# Edits to a nanobody modelled against the iron-sulfur cluster assembly protein CyaY

A lone tryptophan stood out among the residues of the target site, a stretch of β-sheet on the iron-sulfur cluster assembly protein CyaY from Neisseriales. Around it lay small hydrophobic side chains, histidines, asparagines and charged groups. Every structure described here was predicted, and every binding outcome was inferred from those predictions without any measurement.

Target sequence: MTESEFLNLTDGIFSRIEAAIDDAGTDADYLTNGNVLEIEFDNGSKIVVNRHTANQELWIAAKSGGYHFARSGEQWIAARDGAEFFSTLSAAIRDASGEDFQLEA

Starting nanobody sequence: QWQLVESGGGLVQAGGSLRLSCTASGFTVSDAFMGWYRQTAGNEREWVAFIIEGDYTSYADSVEGRFTISRDNAKNTVYLQMNSLKPEDTAVYYCAAWPYSESSGRYPEYWGQGTPVTVSS

The predicted pose of the binder on its target:
Amino acid sequence: MTESEFLNLTDGIFSRIEAAIDDAGTDADYLTNGNVLEIEFDNGSKIVVNRHTANQELWIAAKSGGYHFARSGEQWIAARDGAEFFSTLSAAIRDASGEDFQLEA
Amino acid sequence: QWQLVESGGGLVQAGGSLRLSCTASGFTVSDAFMGWYRQTAGNEREWVAFIIEGDYTSYADSVEGRFTISRDNAKNTVYLQMNSLKPEDTAVYYCAAWPYSESSGRYPEYWGQGTPVTVSS
Repeated sequence: MTESEFLNLTDGIFSRIEAAIDDAGTDADYLTNGNVLEIEFDNGSKIVVNRHTANQELWIAAKSGGYHFARSGEQWIAARDGAEFFSTLSAAIRDASGEDFQLEA
Repeated sequence: QWQLVESGGGLVQAGGSLRLSCTASGFTVSDAFMGWYRQTAGNEREWVAFIIEGDYTSYADSVEGRFTISRDNAKNTVYLQMNSLKPEDTAVYYCAAWPYSESSGRYPEYWGQGTPVTVSS
């Protein structure tokens, strides 16, 4: 896909993540700065979601490590183990917040 | 082949400074998501700082304003400058890297051996 198409698609994904945090009432703040969405929890932990335009990937950085996801059909899939982006991010948010949380794919 | 080597840890008095180094071999630090993590006895490992493309940096609240992550591409090294150290900063510090790798369809992940830091009061 083109760079413009990738940016538009991932803008929508960042917006969905922000809305899900707001709707769930999770004790977290978020800040988007260009290609980076930071999620900060009350205990001082952070999750970083990054989009790489050159590789057309989404990345999650959390205390357990880093995860890369490429577009596969309508999903974002990790080549490492086949994990799905929204499920992985939901688990990271639950782990960081200690609260229930689920993103819809 | 692929290796991260931390150095610069040691014993320091509260209020002091240390500079940790993480030198990479087998990949280029400018082509990786790099981070520092730390672990105290009996606790989970916690992140300290990240540096990603475009020199975007992010810090844990507990160290923001005191620690600075940076990189020197010529030396293929990432640094953690730790100022105004507190006893609470006592931990084993680990360098971690997630290099960009498209060719294998795998996401390589590297961790250093750890460098102990002790901050005495």

Residues were numbered sequentially along each chain, not by an antibody scheme. In the starting model, binder F33 in CDR1 rested on the target's tryptophan, W59. CDR2 covered target V36, E38, V48 and N50, while CDR3 reached target H52, H68 and R80. Each design was made from, and compared with, the best sequence up to that point, called the template.

## Design 1: Y to R at position 56

Changing Y to R at position 56, in CDR2, decreased predicted affinity. The tyrosine had lain against target N33 and V36 and hydrogen-bonded to target E38, whereas the arginine variant could not be placed reliably. Arginine could in principle pair with E38, but its flexible chain was probably a poor substitute for a rigid ring with a polar tip. The starting design remained the template.

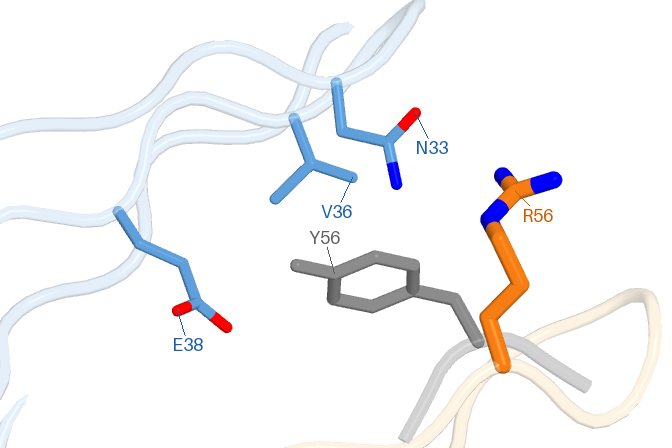
Y to R at position 56, laid onto the template's pose near target N33, V36 and E38, with the old side chain gray, the new one orange and target residues blue. Dashes in these pictures mark polar contacts in a single prediction; the text goes by what most predictions agree on, which may be fewer bonds.

## Design 2: F to R at position 33 and Y to L at position 59

The design combining F to R at position 33 with Y to L at position 59 scored far below the template and was set aside. Binder F33 had touched target W59 and A61, and binder Y59, in CDR2, had hydrogen-bonded through its backbone to target K46. No dependable binding geometry emerged for the variant. Because leucine retains the backbone groups, arginine was the likelier cause, although the edits were not separated.

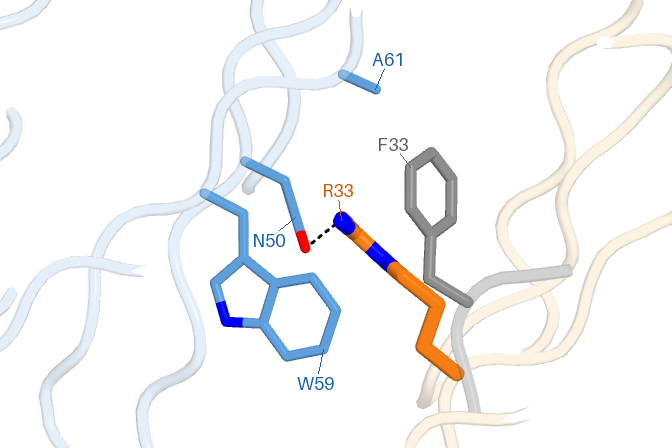
F to R at position 33, with target N50, W59 and A61.

## Design 3: Y to H at position 107

Predicted affinity was essentially unchanged by Y to H at position 107, in CDR3. Histidine preserved the tyrosine's hydrogen bond to target E57 and its contact with target H68, but the backbone hydrogen bond to target R80 disappeared. A smaller polar ring apparently did much the same work. The template kept Y107.

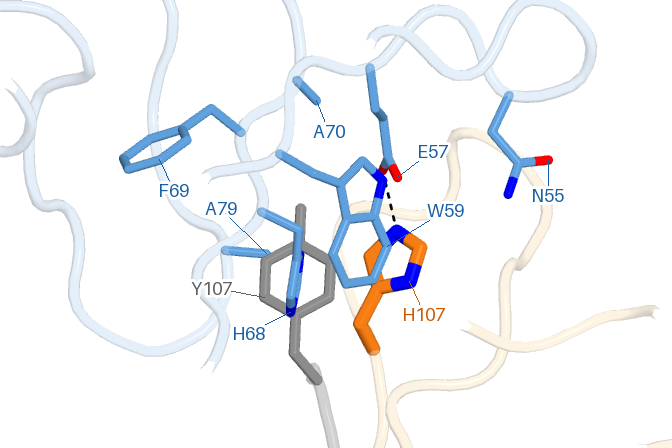
Y to H at position 107, with target residues including E57, W59, H68 and A79.

## Design 4: F to I at position 50 and S to V at position 58

With F to I at position 50 and S to V at position 58, both in CDR2, the nanobody was expected to be a stronger binder. Isoleucine maintained the phenylalanine's contact with target V48. Valine gave up the serine's hydrogen bond to target E38 and instead sat against both E38 and V48. Elsewhere, binder D61 gained a salt bridge to target K46, and the backbone of binder Y100 gained a hydrogen bond to target N55.

Branched aliphatic side chains plausibly suited the hydrophobic patch at V48, though neither edit could be credited alone. Both entered the template.

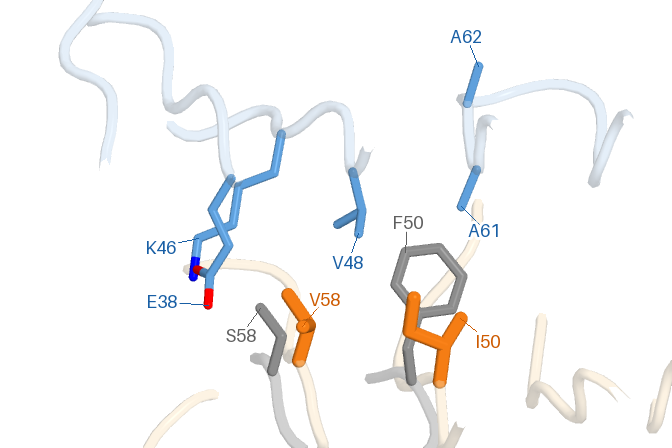
F to I at position 50 and S to V at position 58, with target E38, K46, V48, A61 and A62.

## Design 5: E to H at position 102

The edit of E to H at position 102, in CDR3, scored level with the template. Although the glutamate had bonded to target N55 in the starting model, it had no persistent partner in the template, and histidine found none either. The backbone bond from binder Y100 to target N55 was lost at no evident cost. The edit was not retained.

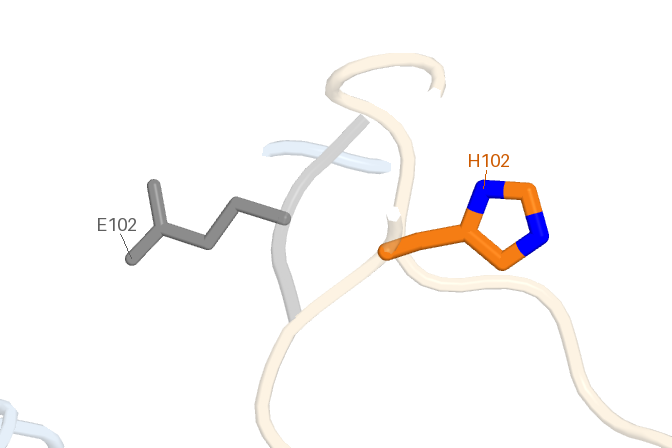
E to H at position 102, with the old binder laid onto the new pose and no target residue near enough to draw.

## Design 6: Y to F at position 56

By the model, Y to F at position 56 made the nanobody much less likely to bind. Phenylalanine retained the ring that had met target N33 and V36 but lacked the hydroxyl that bonded to target E38, and the complex became uncertain. Together with the arginine result, this suggested that the position needed a hydrogen-bond donor held in place by a ring. Y56 stayed.

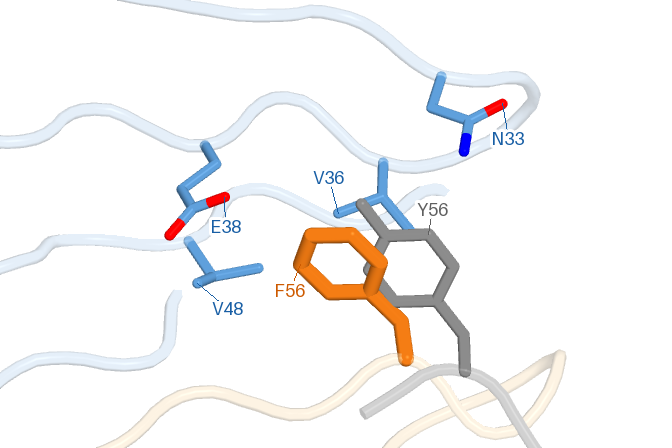
Y to F at position 56, with target N33, V36, E38 and V48.

## Design 7: F to P at position 33 and I to R at position 50

Predicted affinity decreased sharply when F to P at position 33 was combined with I to R at position 50. The old side chains had made nonpolar contacts, F33 with target W59 and A61 and I50 with target V48, and the variant had no well-defined placement. Proline may have distorted CDR1, or arginine may have forced a charge against a hydrophobic surface. These possibilities could not be distinguished, and both edits were dropped.

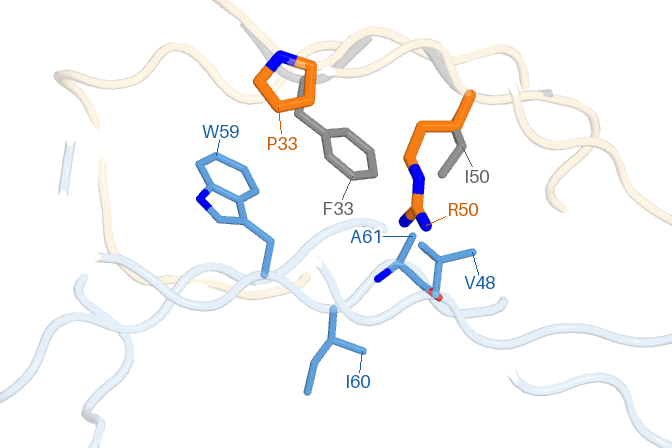
F to P at position 33 and I to R at position 50, laid onto the template's pose near target V48, W59, I60 and A61.

## Design 8: E to S at position 53

The design carrying E to S at position 53, in CDR2, was expected to be a weaker binder. The glutamate had leaned on target H52. Serine instead hydrogen-bonded to target E38 and K46, with the nanobody in a different pose. These new bonds thus belonged to a rearranged interface and did not add to the existing one. Serine may have been too short to maintain the H52 contact, and E53 was kept.

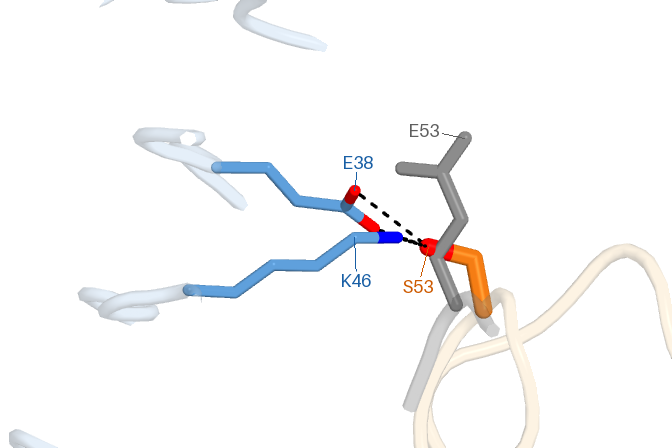
E to S at position 53, with the old binder laid onto the new pose near target E38 and K46.

## Design 9: F to E at position 33

Predicted affinity increased with F to E at position 33. Phenylalanine had offered only packing, against target W59 and A61. Glutamate still touched W59, and it also hydrogen-bonded to target N50 and H68 and lay against the latter. In the framework, binder Y37 gained contact with target S64, while binder E46 and W47 engaged target K63, W47 through a bond between backbones. Binder I50 lost its contact with target V48, and binder Y100 lost those with target N55 and W59.

Glutamate probably suited this mixed surface because its methylene groups could cover the tryptophan while its carboxylate reached the polar neighbors. This design became the template.

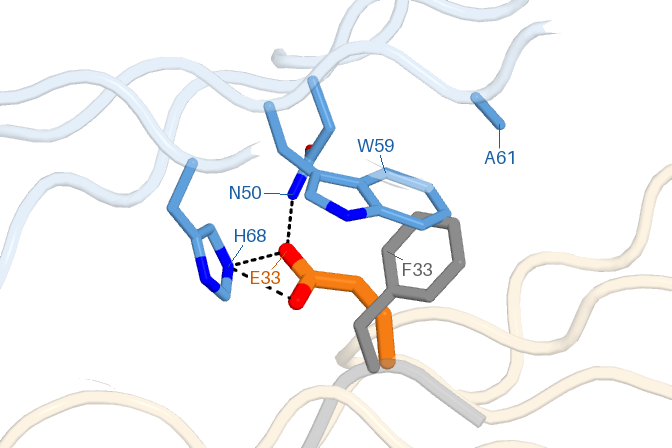
F to E at position 33, with target N50, W59, A61 and H68.

## Design 10: V to K at position 58

The variant with V to K at position 58 scored far below the template and was discarded. Valine had fitted against target E38 and V48, whereas lysine left the nanobody without a credible docking arrangement. A nearby acid did not guarantee a useful salt bridge. Serine and valine had both been accommodated here, so lysine was perhaps too long, or its charge too close to target V48 and K46.

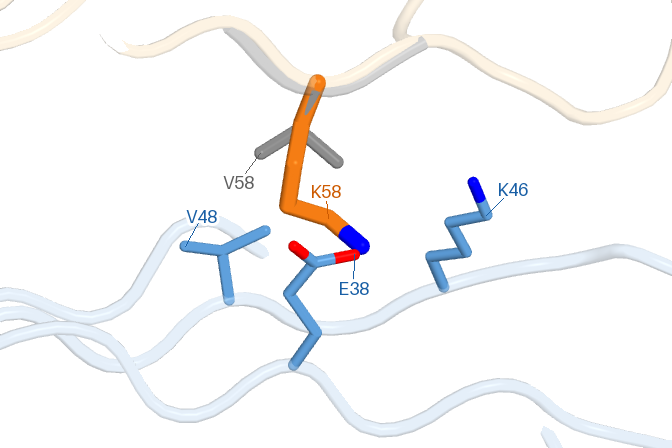
V to K at position 58, laid onto the template's pose near target E38, K46 and V48.

## Design 11: E to D at position 33

Changing E to D at position 33 decreased predicted affinity. Aspartate still touched target W59 and bonded to target H68, but it exchanged the hydrogen bond to target N50 for one to H52 and no longer packed against H68. Binder Y37 also parted from target S64. With the charge unchanged, shorter reach was the likely explanation, and E33 remained.

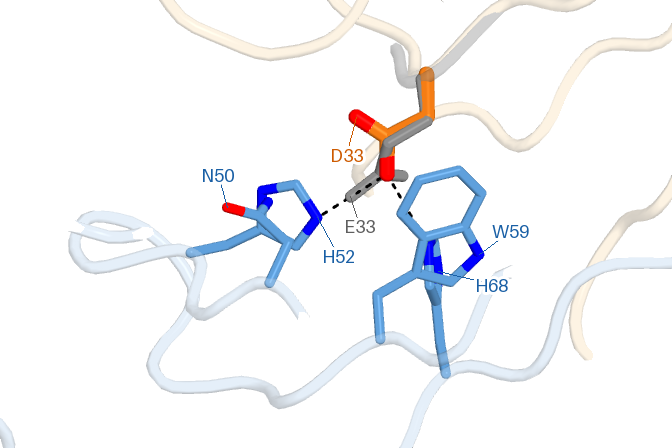
E to D at position 33, with target N50, H52, W59 and H68.

## Design 12: E to Q at position 53

After E to Q at position 53, the nanobody was about as likely to bind as the template, by the model. Glutamine reproduced the glutamate's hydrogen bond to target H52 and also rested against that residue. Considered alongside serine, this suggested that length and polarity mattered more here than charge. The template was unchanged.

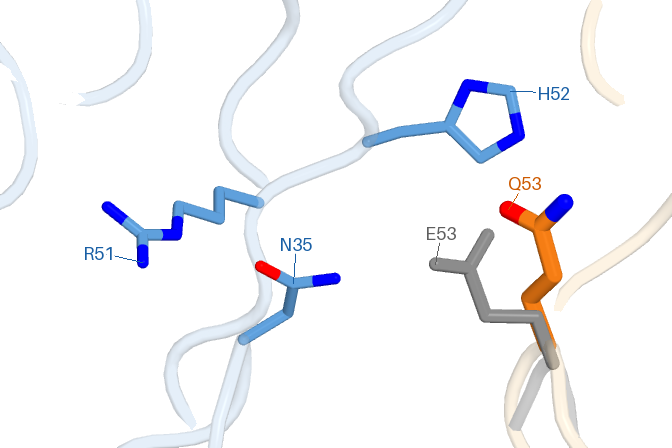
E to Q at position 53, with target N35, R51 and H52.

## Design 13: Y to F at position 100

The CDR3 edit of Y to F at position 100 left predicted affinity about the same. The ring stayed on target H52 and added contact with target H68 and a backbone hydrogen bond to target N55. Binder E53 gained packing against H52, but the bonds from binder E33 to target N50 and from binder W47 to target K63 were lost. Unlike that of Y56, this hydroxyl had no target partner in the template and appeared dispensable. The edit was not carried forward.

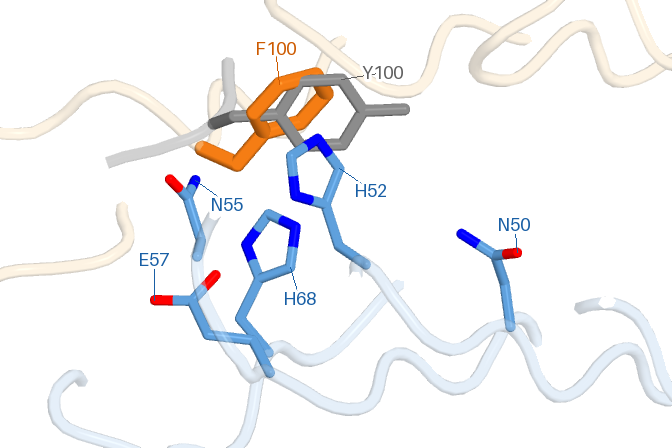
Y to F at position 100, with target N50, H52, N55, E57 and H68.

## Design 14: P to E at position 108

The design with P to E at position 108, in CDR3, scored above the template and replaced it. Neither residue made lasting contact with the target, so direct contacts did not explain the gain. Elsewhere, binder E33 added a hydrogen bond to target H52 and shifted its packing from H68 to H52. Binder W98 traded target G65 for H68, and binder Y100 left H52. Replacing proline may have allowed the loop to settle differently.

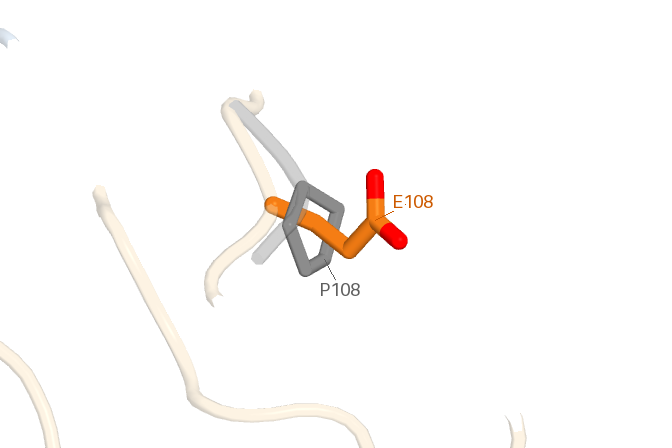
P to E at position 108, with no target residue near enough to draw.

## Design 15: E to D at position 33, alongside E108

On the new template, E to D at position 33 was again expected to give a weaker binder. Aspartate kept the hydrogen bonds to target H52 and H68 and the contact with W59, but lacked the glutamate's bond to target N50 and its packing on H52. This supported the importance of reach, although design 13 had lost the N50 bond without a net penalty. E33 was retained.

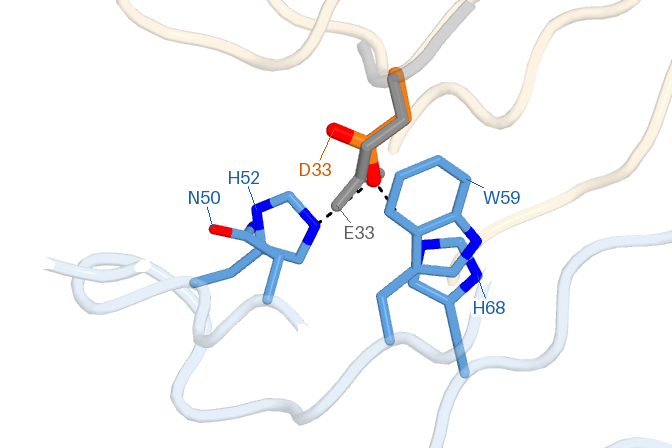
E to D at position 33, shown beside target N50, H52, W59 and H68.

## Design 16: E to F at position 33

Reverting E to F at position 33 greatly decreased predicted affinity, and the edit was rejected. Phenylalanine could not supply the glutamate's hydrogen bonds to target N50, H52 and H68, and no trustworthy complex was obtained. Yet this sequence differed from design 4 only at position 108. The value of each position therefore seemed to depend on the other, in a way the contacts did not resolve.

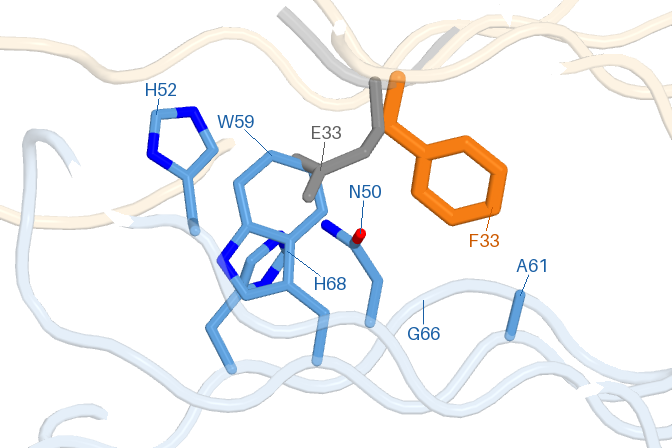
E to F at position 33, with target N50, H52, W59, A61, G66 and H68.

## The combined edits at positions 33, 50, 58 and 108

Design 14 was the best overall and scored far above the starting nanobody. It carried F to E at position 33, F to I at position 50, S to V at position 58 and P to E at position 108.

Final nanobody sequence: QWQLVESGGGLVQAGGSLRLSCTASGFTVSDAEMGWYRQTAGNEREWVAIIIEGDYTVYADSVEGRFTISRDNAKNTVYLQMNSLKPEDTAVYYCAAWPYSESSGRYEEYWGQGTPVTVSS

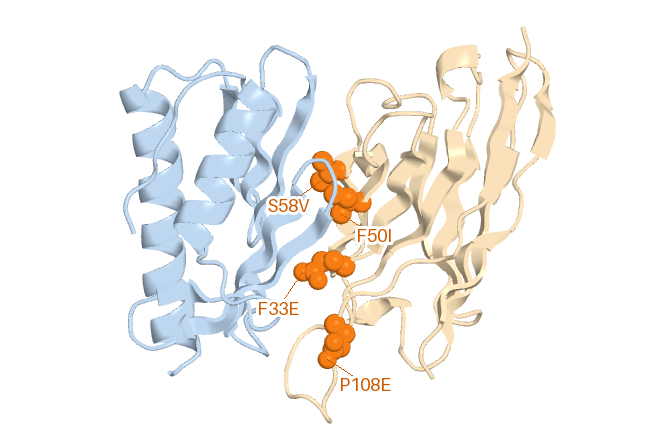
The whole final complex, with the target pale blue, the binder pale orange and side chains that differ from the start as orange spheres.

The predictions favored a binder that covered target W59 while satisfying its polar neighbors. Glutamate did this best among the residues tried at binder position 33, bonding to target N50, H52 and H68, while binder I50, I52 and W98 also lay against the tryptophan. Near target E38 and V48, the models preferred tyrosine at position 56 and a compact valine at 58, introduced together with isoleucine at 50. They accepted glutamate or glutamine at 53, tyrosine or phenylalanine at 100, and tyrosine or histidine at 107. Glutamate was favored over proline at 108 when E33 was present. Binder W47 against target K63 and the salt bridge from binder E109 to target R80 also formed part of the interface, but were never edited.

The predictions disfavored shortening the side chain at 33 or 53, restoring phenylalanine at 33, removing the hydroxyl at 56, and placing a long positive side chain at 56 or 58, despite the nearby target E38. Arginine at 33 or 50 and proline at 33 also appeared in poorly scoring designs, though only as parts of paired edits.